Q: A phenylalanine sits among the arginines and lysines of this helical site, on a DUF5667 domain-containing protein from Elusimicrobia bacterium GWA2_62_23. How does a 94-residue minibinder meet it?

Target: MSRIAILGILLFLSASASAKTPATAEPEKTHAREKHKTAEEIQELRDTAKPLVELRKRQGTEMSVLKRAQVAEKKQLRQRLSGAEPAVRAKAMSDLIKKHRAAFNKARAANKAESDKFVKNNPGTERAYKELLYSGLRVEESSAALVGIGTPKQ

Starting binder: KKEIKKKMEKQFEEYQDDFLEALEDILVESADKDSEDAEKAFEDAWEAFDDFNNRFKFLLQNFSDGGLDEEDALIVLNDLQFEFYDDLDDLDDD

In silico complex, binder last:
Amino acid sequence: MSRIAILGILLFLSASASAKTPATAEPEKTHAREKHKTAEEIQELRDTAKPLVELRKRQGTEMSVLKRAQVAEKKQLRQRLSGAEPAVRAKAMSDLIKKHRAAFNKARAANKAESDKFVKNNPGTERAYKELLYSGLRVEESSAALVGIGTPKQ
Amino acid sequence: KKEIKKKMEKQFEEYQDDFLEALEDILVESADKDSEDAEKAFEDAWEAFDDFNNRFKFLLQNFSDGGLDEEDALIVLNDLQFEFYDDLDDLDDD
Repeated sequence: MSRIAILGILLFLSASASAKTPATAEPEKTHAREKHKTAEEIQELRDTAKPLVELRKRQGTEMSVLKRAQVAEKKQLRQRLSGAEPAVRAKAMSDLIKKHRAAFNKARAANKAESDKFVKNNPGTERAYKELLYSGLRVEESSAALVGIGTPKQ
Repeated sequence: KKEIKKKMEKQFEEYQDDFLEALEDILVESADKDSEDAEKAFEDAWEAFDDFNNRFKFLLQNFSDGGLDEEDALIVLNDLQFEFYDDLDDLDDD
């Protein structure tokens, strides 16, 4: 399991990461081909999901902003403690990490509650949103099967 | 297309920095904990990032090949962000 994910790091480290020889994955059974969505069907999904997409985009931006603020706070603390004894530094950093974890988890819970309420009040948006994601992920899955990297888990 | 690809790559670089920060947090927490628990946490963080990196690679490839348009690619990337941060923070809670 972890070795398959490590192969994906090659792209991460340099974007020029060497690729393992792909395992042969073709042909997949095509006699019961999944129905492909038309461009019109995809656009209908986008229009239906759009309010939820915008909510999730804002939530993602907020989580990123929170994470950036937490990273900056840790950097400042490391700088203030550069001359402190190692045990004092470790304790102070551990306390800050715990504070950050609690704040991040609180934000995650608030986002989930907001999304759950939104979906309840806007029927159909979640299904459309998930269908957009599954369309993108299915293309991604299909490419992985063709290349053989990250062989799908059962 | 080129502009969106650069935005995605910049966003990915921020996630790389967050992964490195998570590794540093594990090292700090390990000063007070069993070395085996610290090693497990380090391995779990590495696996989470490997999974995220592999999924980002395929997303970028599909976008570059024209199989996914710009708006859909950004939707998928944003959703991957939630999964990645969830995985990293679960390491710290264990």

A: The binder's third helix covers that residue, target Phe104, while its first helix faces target Arg68, Lys74 and Arg78. All structures and binding effects here are inferred by computation, not observed.

Q: The first trial makes the substitutions D17L and D18F in the binder's first helix. Asp17 has no steady partner, and Asp18 forms a salt bridge with target Arg68. Would the binder hold on more firmly?

A: Yes, the prediction is a firmer hold, and this becomes the running best. Leu17 meets target Val71, and Phe18 lies against target Ser64, Lys67, Arg68 and Val71. Covering valine and the carbon stems of basic side chains may outweigh the lost salt bridge, though neither substitution can be credited alone.

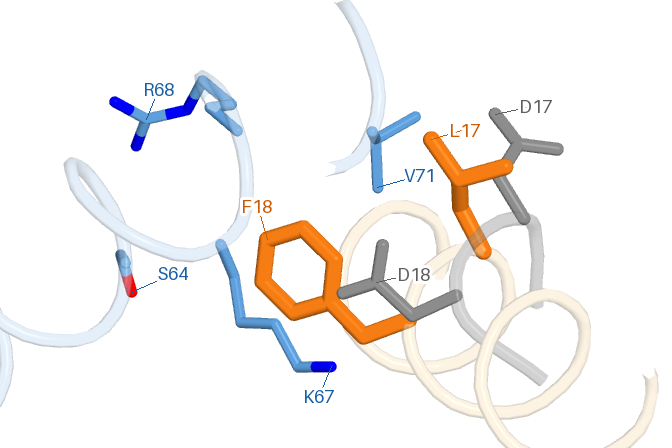
D17L and D18F, with old side chains gray, new ones orange, and target Ser64, Lys67, Arg68 and Val71 blue. Dashes in these pictures mark polar contacts in a single prediction; the text counts only contacts that most of the models share.

Q: In the third helix, binder Phe82 touches target Arg56, Gln59 and Gly60. Which way does F82W shift affinity?

A: Upward, as modelled, so it is carried forward. Trp82 keeps those contacts, reaches target Met63 and Asn111, and hydrogen-bonds to the backbone of Arg56. The larger ring and its NH probably suit this partly polar patch.

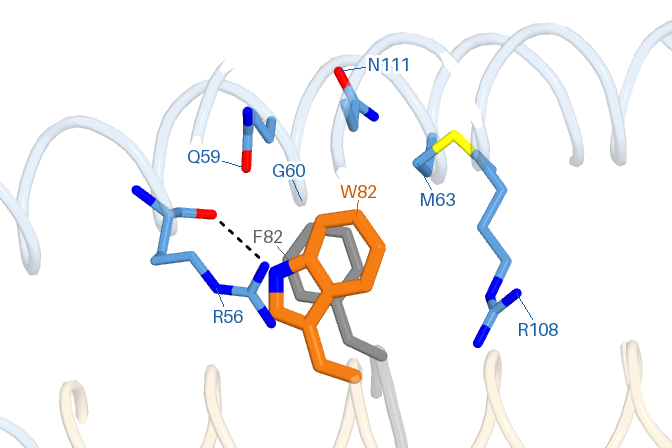
F82W with target Arg56, Gln59, Gly60, Met63, Arg108 and Asn111.

Q: In the same helix, binder Ile75 touches target Val53, Leu132 and Leu137, and binder Asp86 pairs with target Arg108. Should I75W with D86W be avoided?

A: Yes, predicted binding drops sharply. Trp75 contacts target Val53, Tyr129, Leu132 and Leu133, while Trp86 lies against target Arg108 and Lys112 without the salt bridge. Added bulk or lost charge could be responsible.

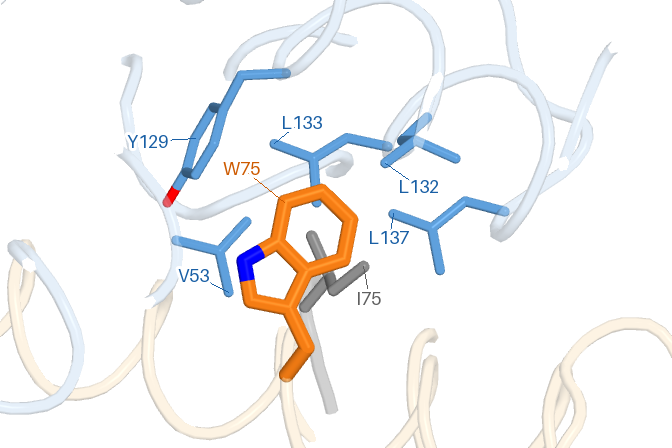
I75W with target Val53, Tyr129, Leu132, Leu133 and Leu137.

Q: Near that helix's end, binder Asp92 forms a salt bridge with target Arg101 and a hydrogen bond with target Asn105. Would D92I give a firmer hold?

A: No, the computed hold is weaker. Ile92 still touches Arg101 and makes a backbone hydrogen bond with it, but both earlier polar links are gone, which likely explains the loss.

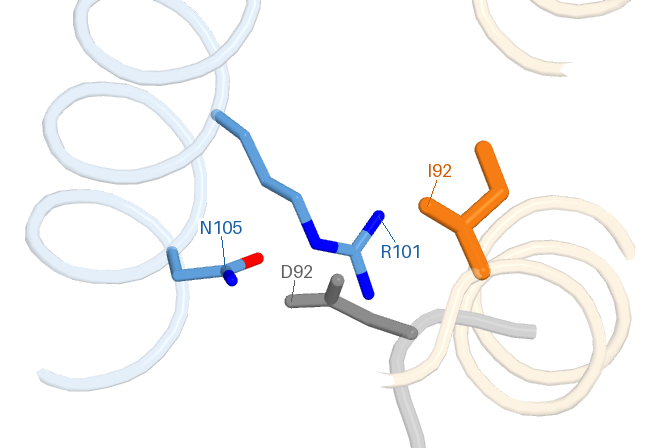
D92I with target Arg101 and Asn105.

Q: Binder Gly67, in the loop before the third helix, has no steady target contact. Where does G67K move affinity?

A: Predicted affinity rises, making this the running best. Lys67 only grazes target Val139, which hardly explains the gain. The binder shifts and its Glu71 gains a salt bridge with target Arg46, so the benefit may be indirect. Binder Leu17 also leaves target Val71.

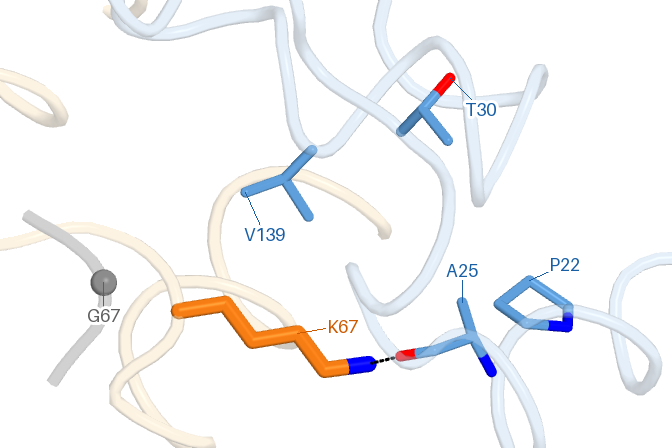
G67K with target Pro22, Ala25, Thr30 and Val139.

Q: Binder Glu14, in the first helix, pairs with target Arg68. Binder Tyr85, in the third, touches target Gly60, Met63, Phe104 and Arg108 and hydrogen-bonds to Ser64. Should E14D with Y85H be avoided?

A: Yes, binding is predicted to be far weaker. The binder cannot be placed reliably, so there are no new contacts to interpret.

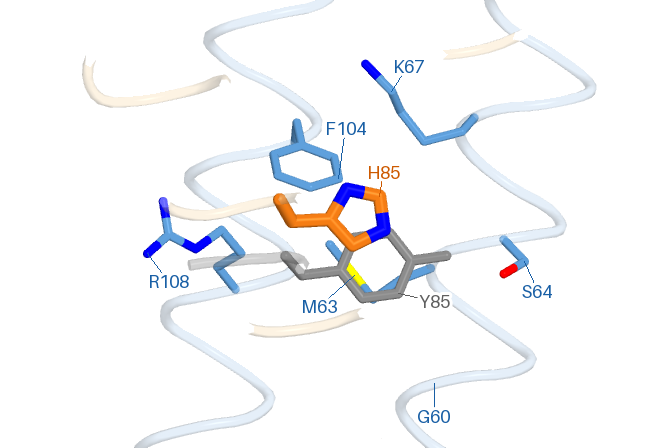
Y85H with target Gly60, Met63, Ser64 and Phe104.

Q: Would E14D alone, shortening that partner of target Arg68, make the binder hold more tightly?

A: No, much less tightly in the prediction. Asp14 keeps the salt bridge but no longer rests against Arg68, and the pose moves. Glutamate's extra reach seems to matter.

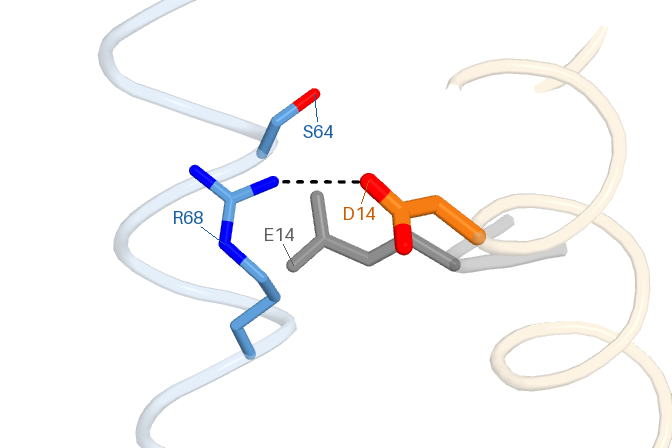
E14D with target Ser64 and Arg68.

Q: Binder Leu88, in the third helix, rests on target Phe104. Which direction does affinity take with L88N?

A: Steeply downward, as computed. Asn88 loses Phe104 and merely brushes target Lys112. A polar amide is probably a poor replacement for leucine against an aromatic ring.

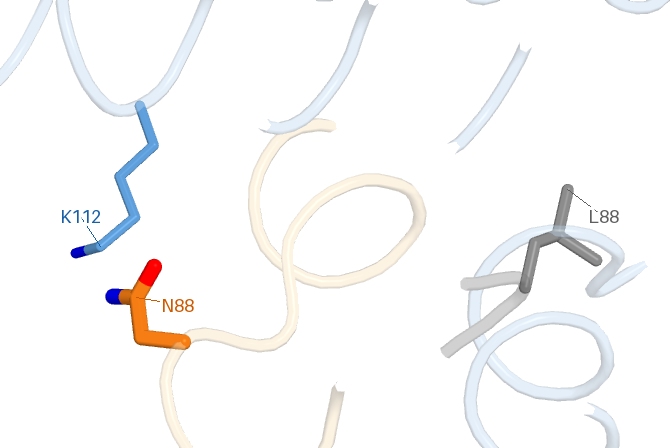
L88N with target Lys112, the old binder laid onto the new pose.

Q: With Lys67 now in the binder, its Asp92 still pairs with target Arg101. Should D92I be avoided in this setting?

A: Yes, and this time the predicted loss is large. Ile92 touches Arg101 without a salt bridge, again suggesting that the charge matters. The shifted binder also loses the link from its Glu71 to target Arg46.

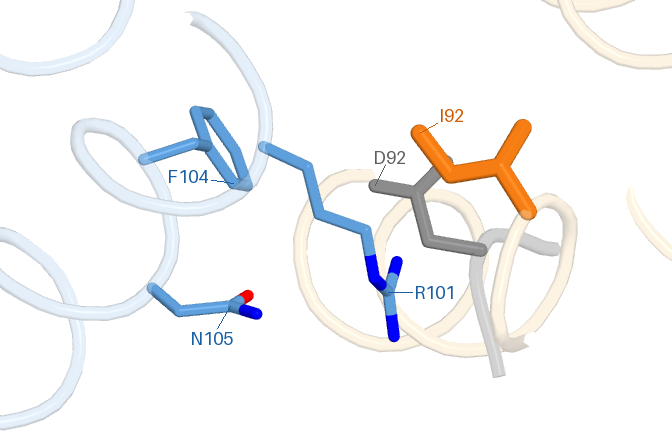
D92I with target Arg101, Phe104 and Asn105.

Q: Binder Asn62, in the second helix, grazes target Glu140 and Leu146, while binder Tyr85 spans target Ser64 and Phe104. Would N62L with Y85H strengthen the hold?

A: No, a far weaker hold is expected. No trustworthy arrangement of the complex emerges, and the part played by N62L stays unknown.

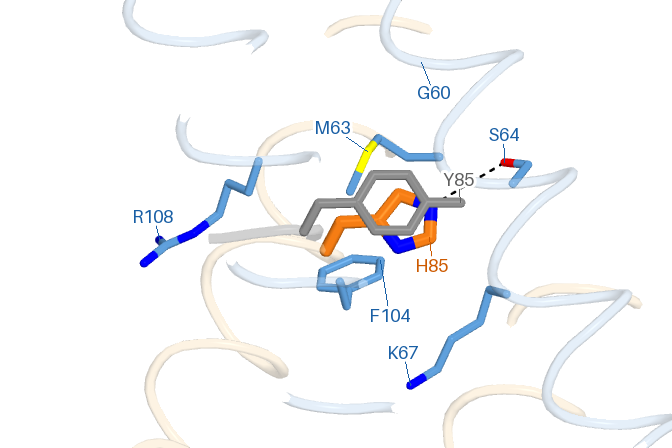
Y85H with target Met63, Ser64, Lys67 and Phe104.

Q: In the running best, Asp86 of the third helix forms salt bridges with target Arg108 and Lys112. Which way does D86E move affinity?

A: Far downward, by prediction. Glu86 only skims Arg108, and neither salt bridge survives. Binder Asn78 also parts from target Tyr129 as the binder resettles. The charge is unchanged, so the extra methylene may carry the carboxylate out of position.

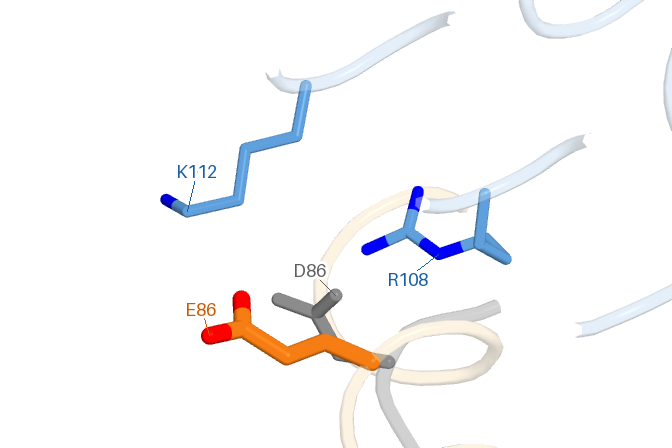
D86E with target Arg108 and Lys112.

Q: Binder Tyr85 has contacts from target Gly60 across to Arg108. Should Y85H by itself be avoided?

A: Yes, modelled binding falls a long way. Of tyrosine's partners, His85 keeps only target Phe104. The smaller ring probably fills the space between the target's helices less well.

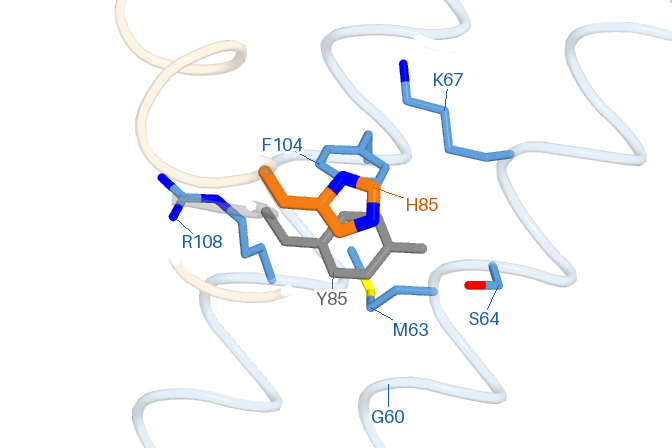
Y85H with target Gly60, Met63, Ser64, Phe104 and Arg108.

Q: Binder Asp79, also in the third helix, touches target Leu133 and makes a backbone hydrogen bond with target Tyr129. Would D79H, together with Y85H beside target Phe104, give a firmer grip than the running best?

A: No, the computed grip is much looser. His79 lies against Tyr129 and Leu133 and hydrogen-bonds to the tyrosine. His85 here keeps target Gly60, Met63, Phe104 and a hydrogen bond to Ser64, but again misses Arg108. Since Y85H alone is so costly, little can be inferred about D79H.

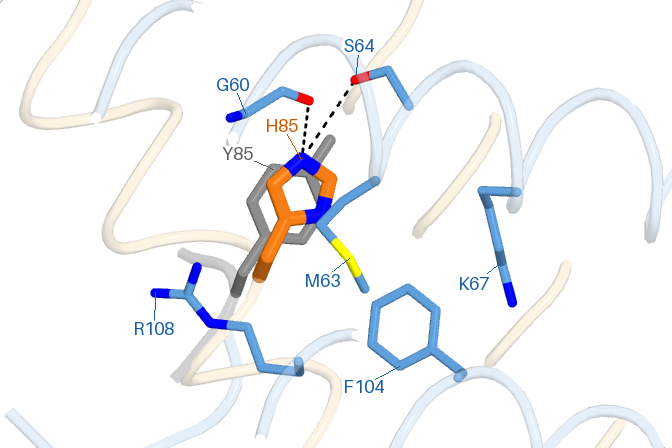
Y85H with target Gly60, Met63, Ser64, Lys67, Phe104 and Arg108.

Q: Near the start of the third helix, binder Asp72 forms a salt bridge with target Arg46. In which direction does D72E send affinity?

A: Sharply down, in the prediction. Glu72 keeps the salt bridge and adds a contact with target Gly136, so its own contacts do not explain the drop. The binder moves, and its Asn78 and Asp79 lose their hydrogen bonds to target Tyr129, which may be the cost of fitting a longer side chain.

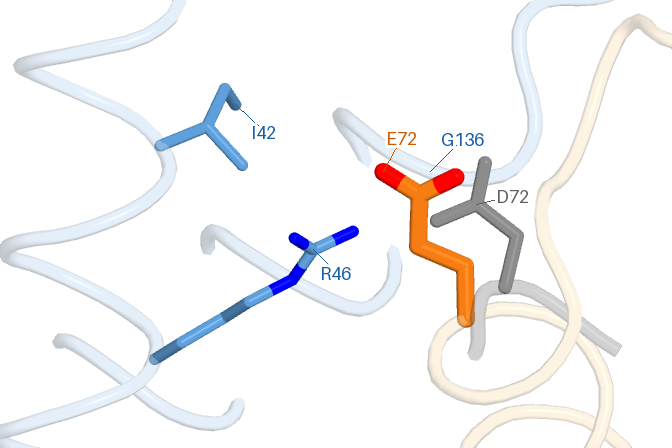
D72E with target Ile42, Arg46 and Gly136.

Q: Back at binder Tyr85, with its hydrogen bonds to target Ser64 and its ring against target Met63 and Phe104, should Y85L be avoided?

A: Yes, binding is expected to be far weaker. Leu85 touches target Met63, Lys67 and Phe104, but gives up Gly60, Arg108 and the bonds to Ser64. Hydrophobicity alone seems insufficient, and like histidine, leucine lacks tyrosine's reach.

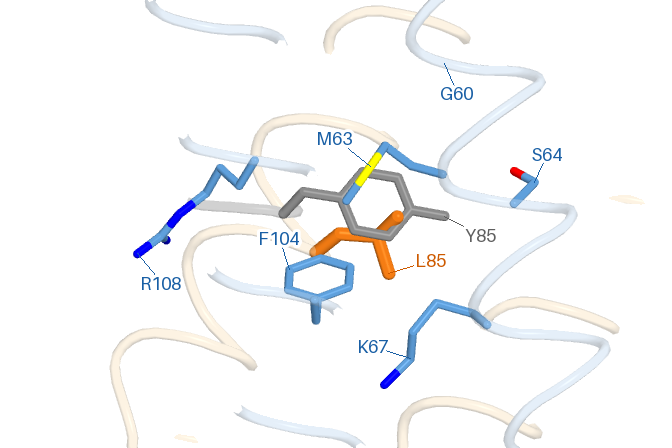
Y85L with target Gly60, Met63, Ser64, Lys67, Phe104 and Arg108.

Q: Binder Asp79 sits by target Tyr129 and Leu133, and binder Leu88 on target Phe104. Would D79H with L88M make the binder hold more firmly?

A: No, less firmly, as modelled. His79 again engages Tyr129 and Leu133, and Met88 stays on Phe104. Binder Asn78 loses its hydrogen bond to Tyr129, as in the other trial with His79, so histidine may be displacing it. The effects of the two substitutions cannot be separated.

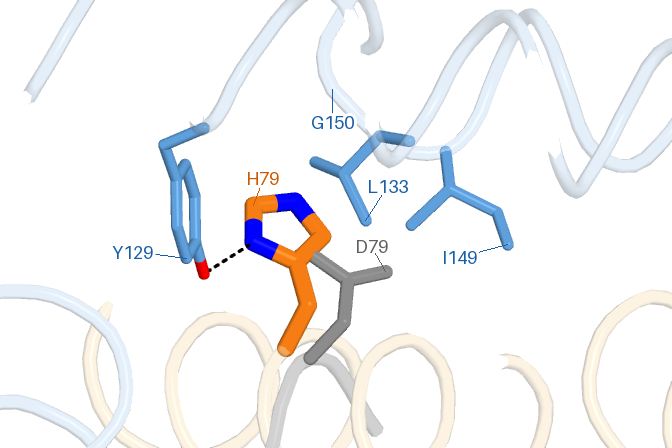
D79H with target Tyr129, Leu133, Ile149 and Gly150.

Q: Which design comes out best overall?

A: The one carrying D17L, D18F, F82W and G67K. It is predicted to bind far better than the starting binder, and its interface is modelled with confidence.

Final binder: KKEIKKKMEKQFEEYQLFFLEALEDILVESADKDSEDAEKAFEDAWEAFDDFNNRFKFLLQNFSDGKLDEEDALIVLNDLQWEFYDDLDDLDDD

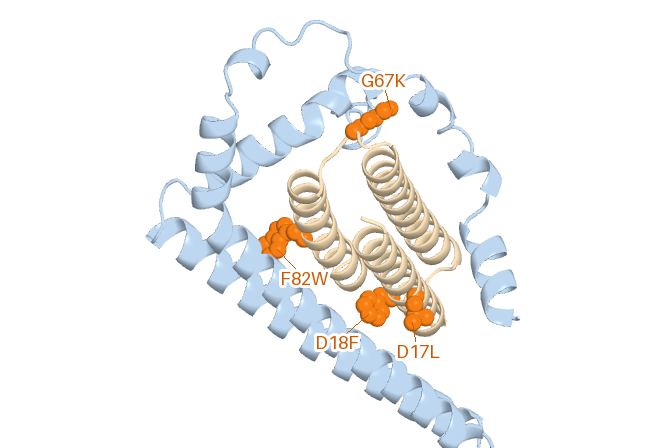
The whole final complex, with the target pale blue, the binder pale orange, and side chains that differ from the start as orange spheres.

Q: What does this target want from a binder?

A: The predictions favor aromatic and hydrophobic side chains flanked by well-placed acids. On the binder's third helix, that means tryptophan at 82, tyrosine at 85 spanning target Ser64 and Phe104, and leucine at 88 against Phe104. On the first helix they favor the pair Leu17 and Phe18, of which only Phe18 keeps steady contacts in the final complex. Lysine at loop position 67 helps for reasons that remain unclear.

The acids appear to need a particular length as well as a charge: binder Glu14 for target Arg68, Asp72 for Arg46, and Asp86 for Arg108 and Lys112. Binder Asp92 supplies the partner for target Arg101. The predictions argue against exchanging aspartate and glutamate at 14, 72 or 86, shrinking Tyr85, putting a polar amide at 88, replacing the acid at 92 with isoleucine, or placing tryptophans at both 75 and 86.